# A nanobody on the thioesterase THEM4

The surface covered here belongs to acyl-coenzyme A thioesterase THEM4 from Echinimonadaceae, possibly a single domain of the protein. A strand, the loop that follows it and the end of a helix form a patch where prolines and small nonpolar side chains mingle with polar ones. The binder is a nanobody, which presents three variable loops (CDR1 to CDR3) on a framework.

Target sequence: MLQIQHASSQEVCPSDIHPNCFACSTDNPIGLGLRFIPIAPRKVQATFYTRALFQGYSNRLHGGIISTLLDAAMTHCLFSQGVEALTAELKVRFLEPVELDKRVLLEAELISKRKGIYTLEAQITLEQKRLALATAKFLCPK

Starting nanobody: QVQLQESGGGLVQAGGSLRLSCAASGNTSSINFIGWYRQAPGKEREFVAAITRKGRTYYADSVKGRFTISRDNAKNTVYLQMNSLKPEDTAVYYCASGAGDYWGQGTQVTVSS

Here is the predicted structure of the unmutated complex.
């Protein structure tokens, strides 16, 4: 009884919170189309091609898109755990410019879980160089 | 604690089929995710397929369309149906919980040409 679901096995975090997710849903015509794979039990990975449509400053991926990629990675890491929770806090650190027309790697990992609070980390890398980082706390919706 | 036990490995000719089982015991209410991973000699362990408690499935590109993962919650068992097997599928196959705290001991799959 480590993750108590009193009335049903899944009532800690409701499912289907992201039915038309901008980042990953194929049903969203302007979506990012991300596909995450659980490369390890607590870790997911996806690739993303930084198209010019996502430009912020000249030749740079928009900071809002960077934040969305990081949040989506952590959200899907929880999905791989059978957990659907909402982002309660997102902290992003922009280390290097993310250039356009590159294939970047997105990774997220579940760091800890305590009484319905999930702490995750994510990063964006290009050829093993870290471009952006995030940490986040997720909570089950009421 | 949770224990995971793989079974169903063996020797099979290319084009053949095997079904792997991952039986969970112990505090199984804590298992939200079961994944299959494999390791061939001299290679890093790689993801194969996974299923969540809610039935969402994931597949590596190399096995999509050939392997099917399923779950029997009443038996606390996850199955990996492996069809159209290739010599490249030869590996030790492990099941693991989503938290990474629990791994099975592995079952050998050998696909001869």
């Amino acid at each position: 009884m480590l993750q108590i679901q009193h009335a049903s096995s899944q009532e800690v975090c409701p499912s289907d919170i992201h039915p038309n997710c901008f980042a990953c849903s194929t049903d969203n015509p302007i979506g990012l189309g991300l596909r995450f794979i659980p490369i390890a039990p607590r870790k997911v990975q996806a690739t993303f091609y930084t198209r010019a449509l996502f430009q912020g400053y000249s030749n740079r991926l928009h900071g809002g898109i960077i934040s969305t990629l990081l949040d989506a990675a952590m959200t899907h890491c929880l999905f791989s755990q059978g957990v659907e929770a909402l982002t309660a806090e997102l902290k992003v650190r922009f280390l290097e410019p993310v250039e356009l027309d590159k294939r970047v790697l997105l990774e997220a990992e579940l760091i800890s879980k305590r009484k319905g609070i999930y702490t995750l980390e994510a990063q964006i890398t290009l050829e093993q160089k870290r471009l952006a980082l995030a940490t986040a706390k997720f909570l089950c919706p009421k | 604690q949770v224990q995971l036990q793989e079974s169903g490995g063996g020797l099979v000719q290319a084009g053949g089929s095997l079904r792997l089982s991952c039986a969970a015991s112990g505090n199984t209410s804590s298992i939200n995710f079961i994944g299959w991973y494999r390791q061939a000699p001299g290679k890093e362990r790689e993801f194969v397929a996974a299923i969540t408690r809610k039935g969402r499935t994931y597949y590596a590109d190399s096995v999509k369309g050939r392997f099917t993962i399923s779950r029997d919650n009443a038996k606390n068992t996850v199955y990996l149906q492996m069809n159209s097997l290739k010599p490249e599928d030869t590996a030790v196959y492990y099941c693991a919980s989503g938290a990474g705290d629990y791994w099975g001991q592995g079952t050998q799959v050998t696909v001869s040409s």

Residues are numbered sequentially along each chain, not by an antibody convention. All structures and binding outcomes below are computed, and none has been checked by experiment.

At the outset, the nanobody's framework residues Tyr37, Phe47 and Trp103 cover the target from Ile37 to Pro41. Its Asn32 and Phe33 reach the helix end at Gln81 and Ser80, and its Asp101 forms a salt bridge with the target's Arg42. Each mutant is compared with its parent, the best design up to that point.

## Gly100Tyr

Gly100Tyr, in CDR3, leaves predicted binding essentially unchanged. The glycine only grazes the target's Pro41 and Arg42, and the tyrosine finds no lasting partner. The large ring seems to be tolerated without contributing, and the parent is kept.

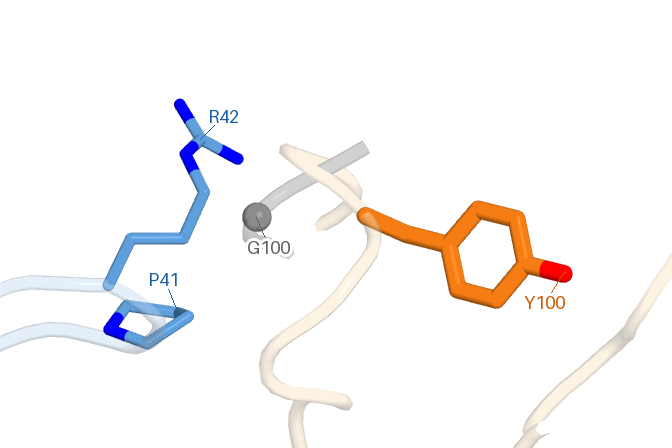
Gly100Tyr beside the target's Pro41 and Arg42, with the old side chain gray, the new one orange and target residues blue. Here and below, any dashes link polar atoms that lie close in one sampled model; only those that persist from model to model count as bonds in the text.

## Asn32Val

With Asn32Val in CDR1, the nanobody is predicted to bind more weakly. Asparagine rests against the target's Gln81, whereas the valine mutant cannot be placed reliably on the target. A branched hydrocarbon may be a poor substitute for an amide beside this polar residue. Asn32 stays.

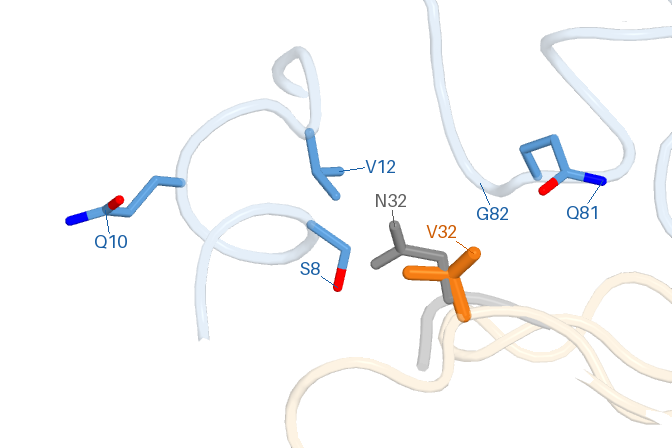
Asn32Val with the target's Val12, Gln81 and Gly82.

## Gly98Lys

Gly98Lys comes out behind in the prediction. The backbone of this CDR3 glycine hydrogen-bonds to the target's Gln81, and with lysine the binding geometry becomes uncertain. A long side chain may be hard to accommodate where the main chain approaches so closely. The mutation is dropped.

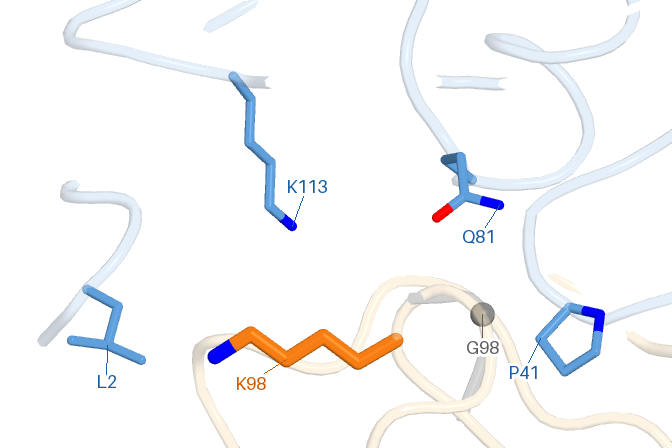
Gly98Lys laid onto the parent's pose, with the target's Pro41, Gln81 and Lys113.

## Phe33Met

The modelled interaction gets stronger with Phe33Met in CDR1. Methionine keeps the ring's contacts with the target's Pro38 and Ser80 and also reaches Pro41. Meanwhile, the nanobody's Tyr37 gains a hydrogen bond to the backbone of the target's Ala40. A flexible nonpolar chain probably follows this uneven surface better than a rigid ring. This mutant becomes the parent.

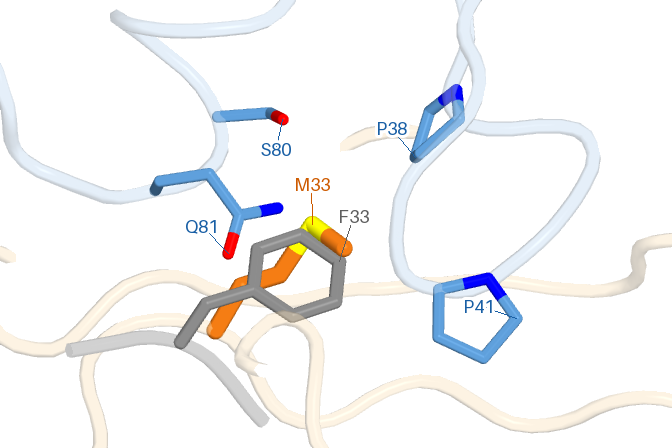
Phe33Met among the target's Pro38, Pro41, Ser80 and Gln81.

## Thr57Ile

Thr57Ile, in CDR2, is predicted to bind more tightly. Neither side chain holds a steady contact with the target, but the nanobody shifts. Its Thr52 and Tyr58 settle against the target's Ser80, while Asn32 loses a contact with Gly82 and Met33 leaves Pro38. The benefit appears indirect, perhaps because a larger nonpolar residue changes how CDR2 sits. Ile57 joins Met33 in the parent.

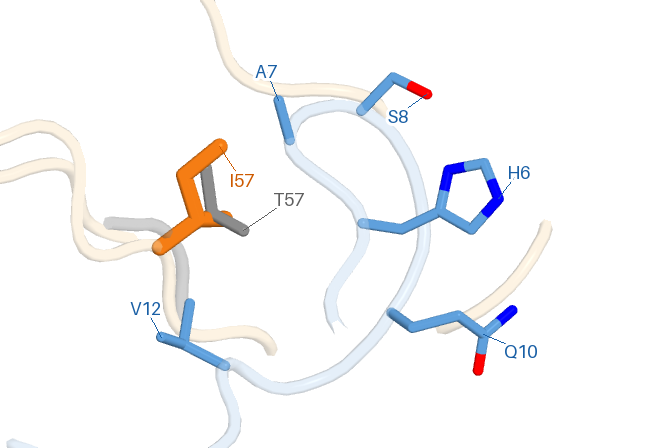
Thr57Ile, with the old binder laid onto the new pose, near the target's His6, Ser8, Gln10 and Val12.

## Gly98Asp

The prediction puts Gly98Asp about level with the parent. In the parent's present pose, Gly98 only brushes the target's Pro41, Arg42 and Gln81, and aspartate does the same, without pairing with the arginine. The nanobody moves, gaining a hydrogen bond from Lys54 to the target's Gly82 backbone and losing the one from Tyr37 to Ala40. These changes may cancel, and glycine is retained.

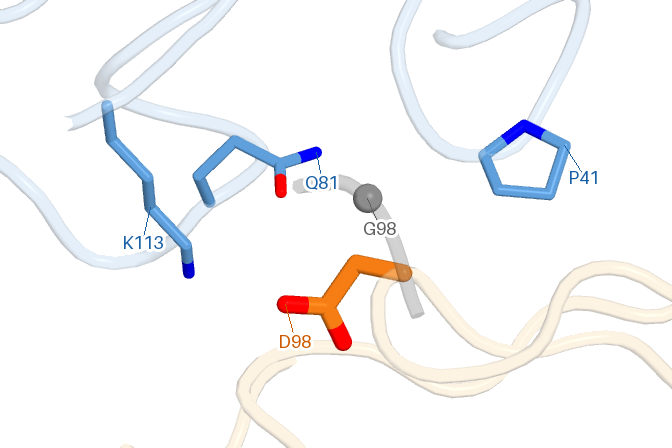
Gly98Asp with the target's Pro41, Gln81 and Lys113.

## Gly98Tyr

Gly98Tyr falls far behind in the prediction. The ring does pack against the target's Gln81 and Leu110, but the pose changes. Although the nanobody's Met33 regains Pro38, Tyr37 loses its bond to Ala40 and Thr52 comes away from Ser80. Taken with lysine and aspartate, this suggests that position 98 has room for a short side chain at most. The parent stands.

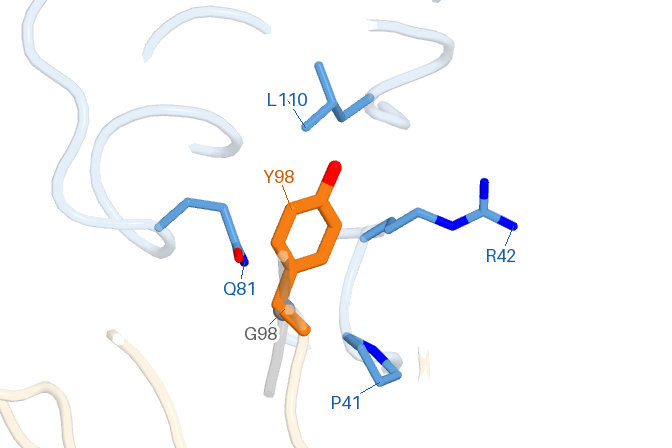
Gly98Tyr with the target's Pro41, Arg42, Gln81 and Leu110.

## Ile57Leu

Ile57Leu makes little difference to the modelled interaction. Like isoleucine, leucine has no persistent contact with the target. The two are isomers, so size and nonpolar character may matter more at this CDR2 position than where the chain branches. Isoleucine remains.

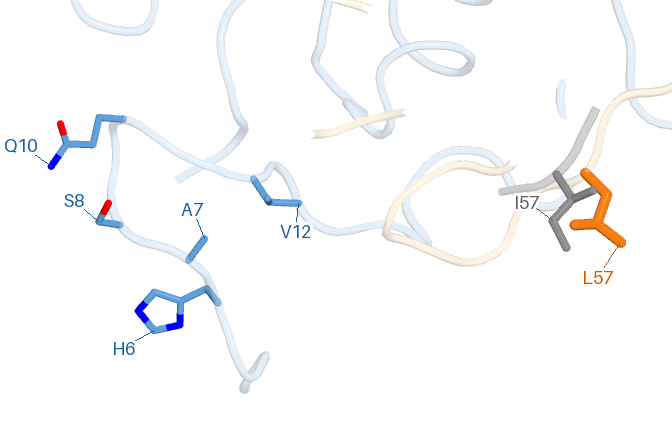
Ile57Leu near the target's His6, Ser8, Gln10 and Val12.

## Ala96Lys

At the base of CDR3, Ala96Lys is predicted to bind much more weakly. Alanine lies at the very edge of contact with the target's Pro41, and the lysine mutant has no dependable pose. A long, charged chain could crowd the place where the framework meets this proline. It is not carried forward.

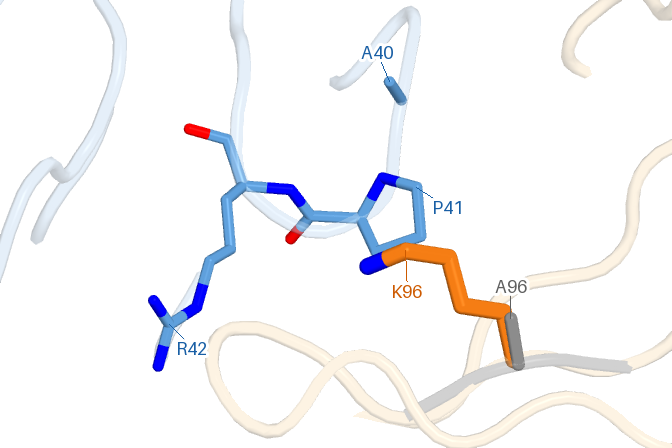
Ala96Lys laid onto the parent's pose, with the target's Ala40, Pro41 and Arg42.

## Ser97Ile

The modelled interaction weakens with Ser97Ile, also in CDR3. Both residues merely skim the target's Pro41, and the nanobody's Met33 even recovers its contact with Pro38. The contacts do not account for the decline. Serine is kept.

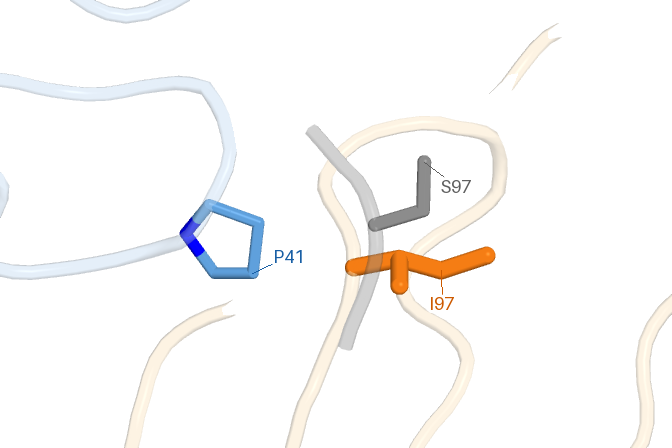
Ser97Ile beside the target's Pro41.

## Ile57Ala

Ile57Ala trails the parent in the prediction. Again position 57 has no stable partner, yet the nanobody shifts and reverses the exchange seen with Thr57Ile. Thr52 and Tyr58 leave the target's Ser80, while Asn32 returns to Gly82 and Met33 to Pro38. All the variants here fit the idea that nonpolar bulk helps position CDR2, so Ile57 stays.

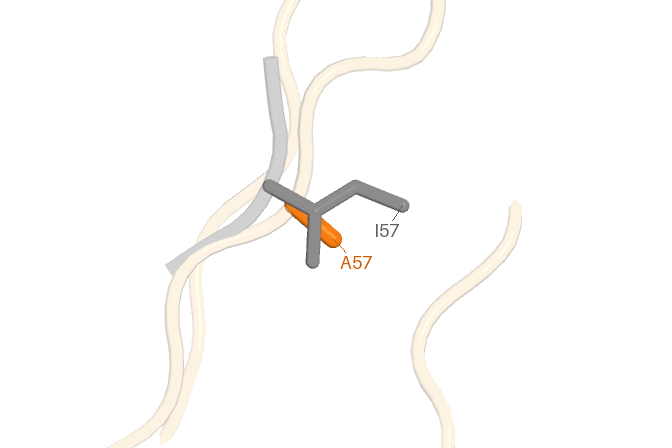
Ile57Ala, with the old binder laid onto the new pose and no target residue near enough to be drawn.

## Lys54Arg

Predicted binding holds about steady with Lys54Arg in CDR2. In the parent, lysine lies against the target's Glu84 and forms a salt bridge with it, whereas arginine rests on Val12 instead. Either the new packing compensates or the ion pair is worth little, as is common for those exposed to water. The parent is unchanged.

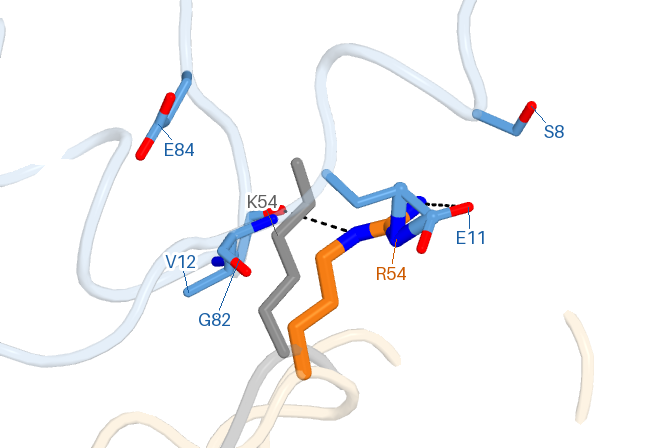
Lys54Arg with the target's Val12, Gly82 and Glu84.

## Tyr58Leu

With Tyr58Leu, the modelled interaction becomes far weaker. This CDR2 tyrosine spans the target's Pro38 and Ser80, and with leucine no trustworthy arrangement emerges. Aromatic rings stack well on proline, and leucine offers neither that flat face nor a hydroxyl, though this mutant cannot show which matters more. Tyr58 is retained.

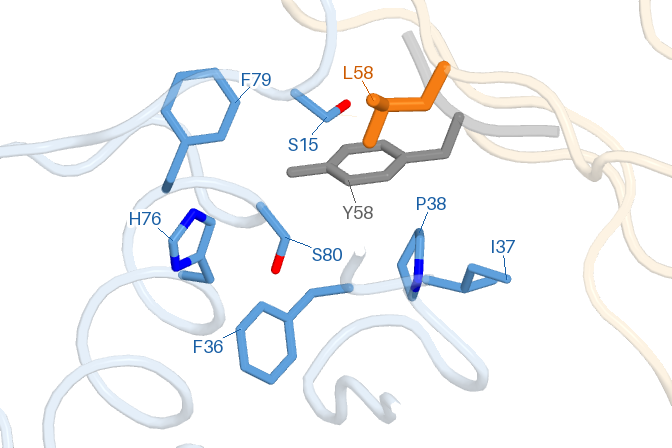
Tyr58Leu with the target's Phe36, Pro38, His76 and Ser80.

## Asn32Gln

Asn32Gln is predicted to bind more weakly. Glutamine still leans on the target's Gln81, but the nanobody shifts and its Met33 picks up Pro38. These contacts offer no clear cause. Since valine also fares worse, the CDR1 site may need both the amide and the short reach of asparagine, which stays.

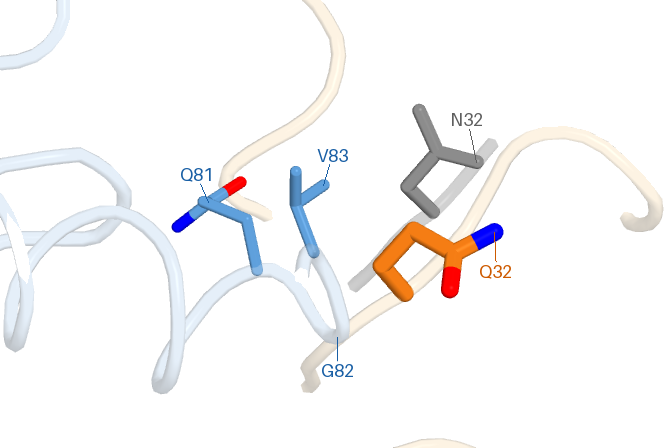
Asn32Gln with the target's Gln81, Gly82 and Val83.

## Ala99Phe

Ala99Phe, in CDR3, comes out ahead in the prediction. Alanine makes only glancing contact with the target's Arg42 and Gln81. Phenylalanine packs against both, reaches Leu78, Val83, Leu110 and Lys113, and hydrogen-bonds to Arg42 through its backbone. The ring appears to fill a hollow lined by nonpolar residues and the hydrocarbon stems of charged ones.

The pose adjusts as well. The nanobody's Met33 trades Pro41 for Pro38 and Gln81, and Asn32 regains Gly82, while Tyr37 loses its bond to Ala40 and Thr52 leaves Ser80. The new packing presumably outweighs these losses, and the mutation is kept.

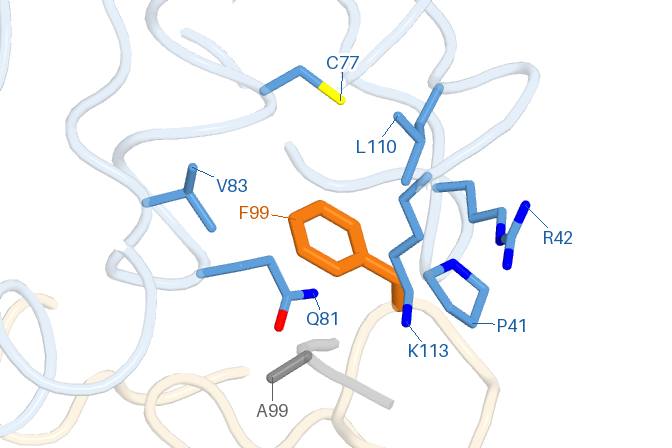
Ala99Phe, with the old binder laid onto the new pose, among the target's Arg42, Gln81, Val83, Leu110 and Lys113.

## The resulting design

The best design combines Phe33Met, Thr57Ile and Ala99Phe. It is predicted to bind far more tightly than the starting nanobody, although confidence in the modelled interface is only moderate.

Final nanobody: QVQLQESGGGLVQAGGSLRLSCAASGNTSSINMIGWYRQAPGKEREFVAAITRKGRIYYADSVKGRFTISRDNAKNTVYLQMNSLKPEDTAVYYCASGFGDYWGQGTQVTVSS

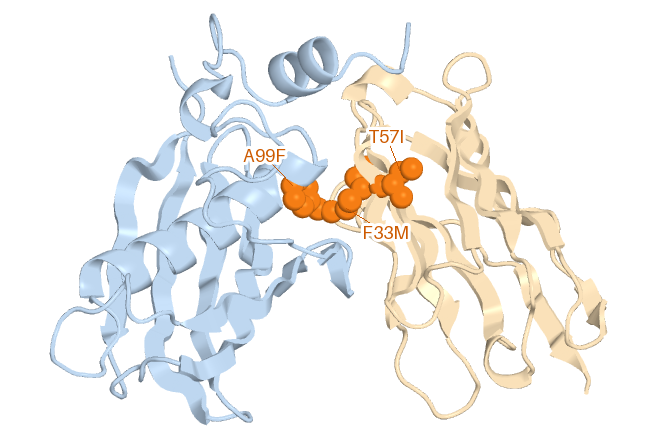
The final complex, with the target pale blue, the binder pale orange and the side chains that differ from the start as orange spheres.

## What this target wants from a binder

The predictions favor aromatic cover over the target's strand and its prolines. The nanobody's Tyr37, Phe47 and Trp103, never mutated here, provide it from Ile37 to Pro41, with Tyr37 hydrogen-bonding to the Pro38 backbone. Tyr58, where leucine is strongly disfavored, ends up on the target's Phe36 and Pro38 and hydrogen-bonds to His76.

Around the helix end, the predictions favor asparagine at binder position 32, flexible methionine at 33, and phenylalanine at 99 against the target's Leu78, Val83 and Leu110. Position 57 prefers isoleucine or leucine, despite having no steady contact. Complementary charges complete the modelled interface, with the binder's Asp101 paired to Arg42 and Lys113 and its Arg56 to Asp27, although their contributions are untested.

Bulk has to be placed precisely. A ring improves predicted binding at binder position 99, adds nothing at 100 and costs a great deal at 98. The predictions favor keeping positions 96 to 98 small, avoiding lysine at 96, isoleucine at 97, and lysine or tyrosine at 98.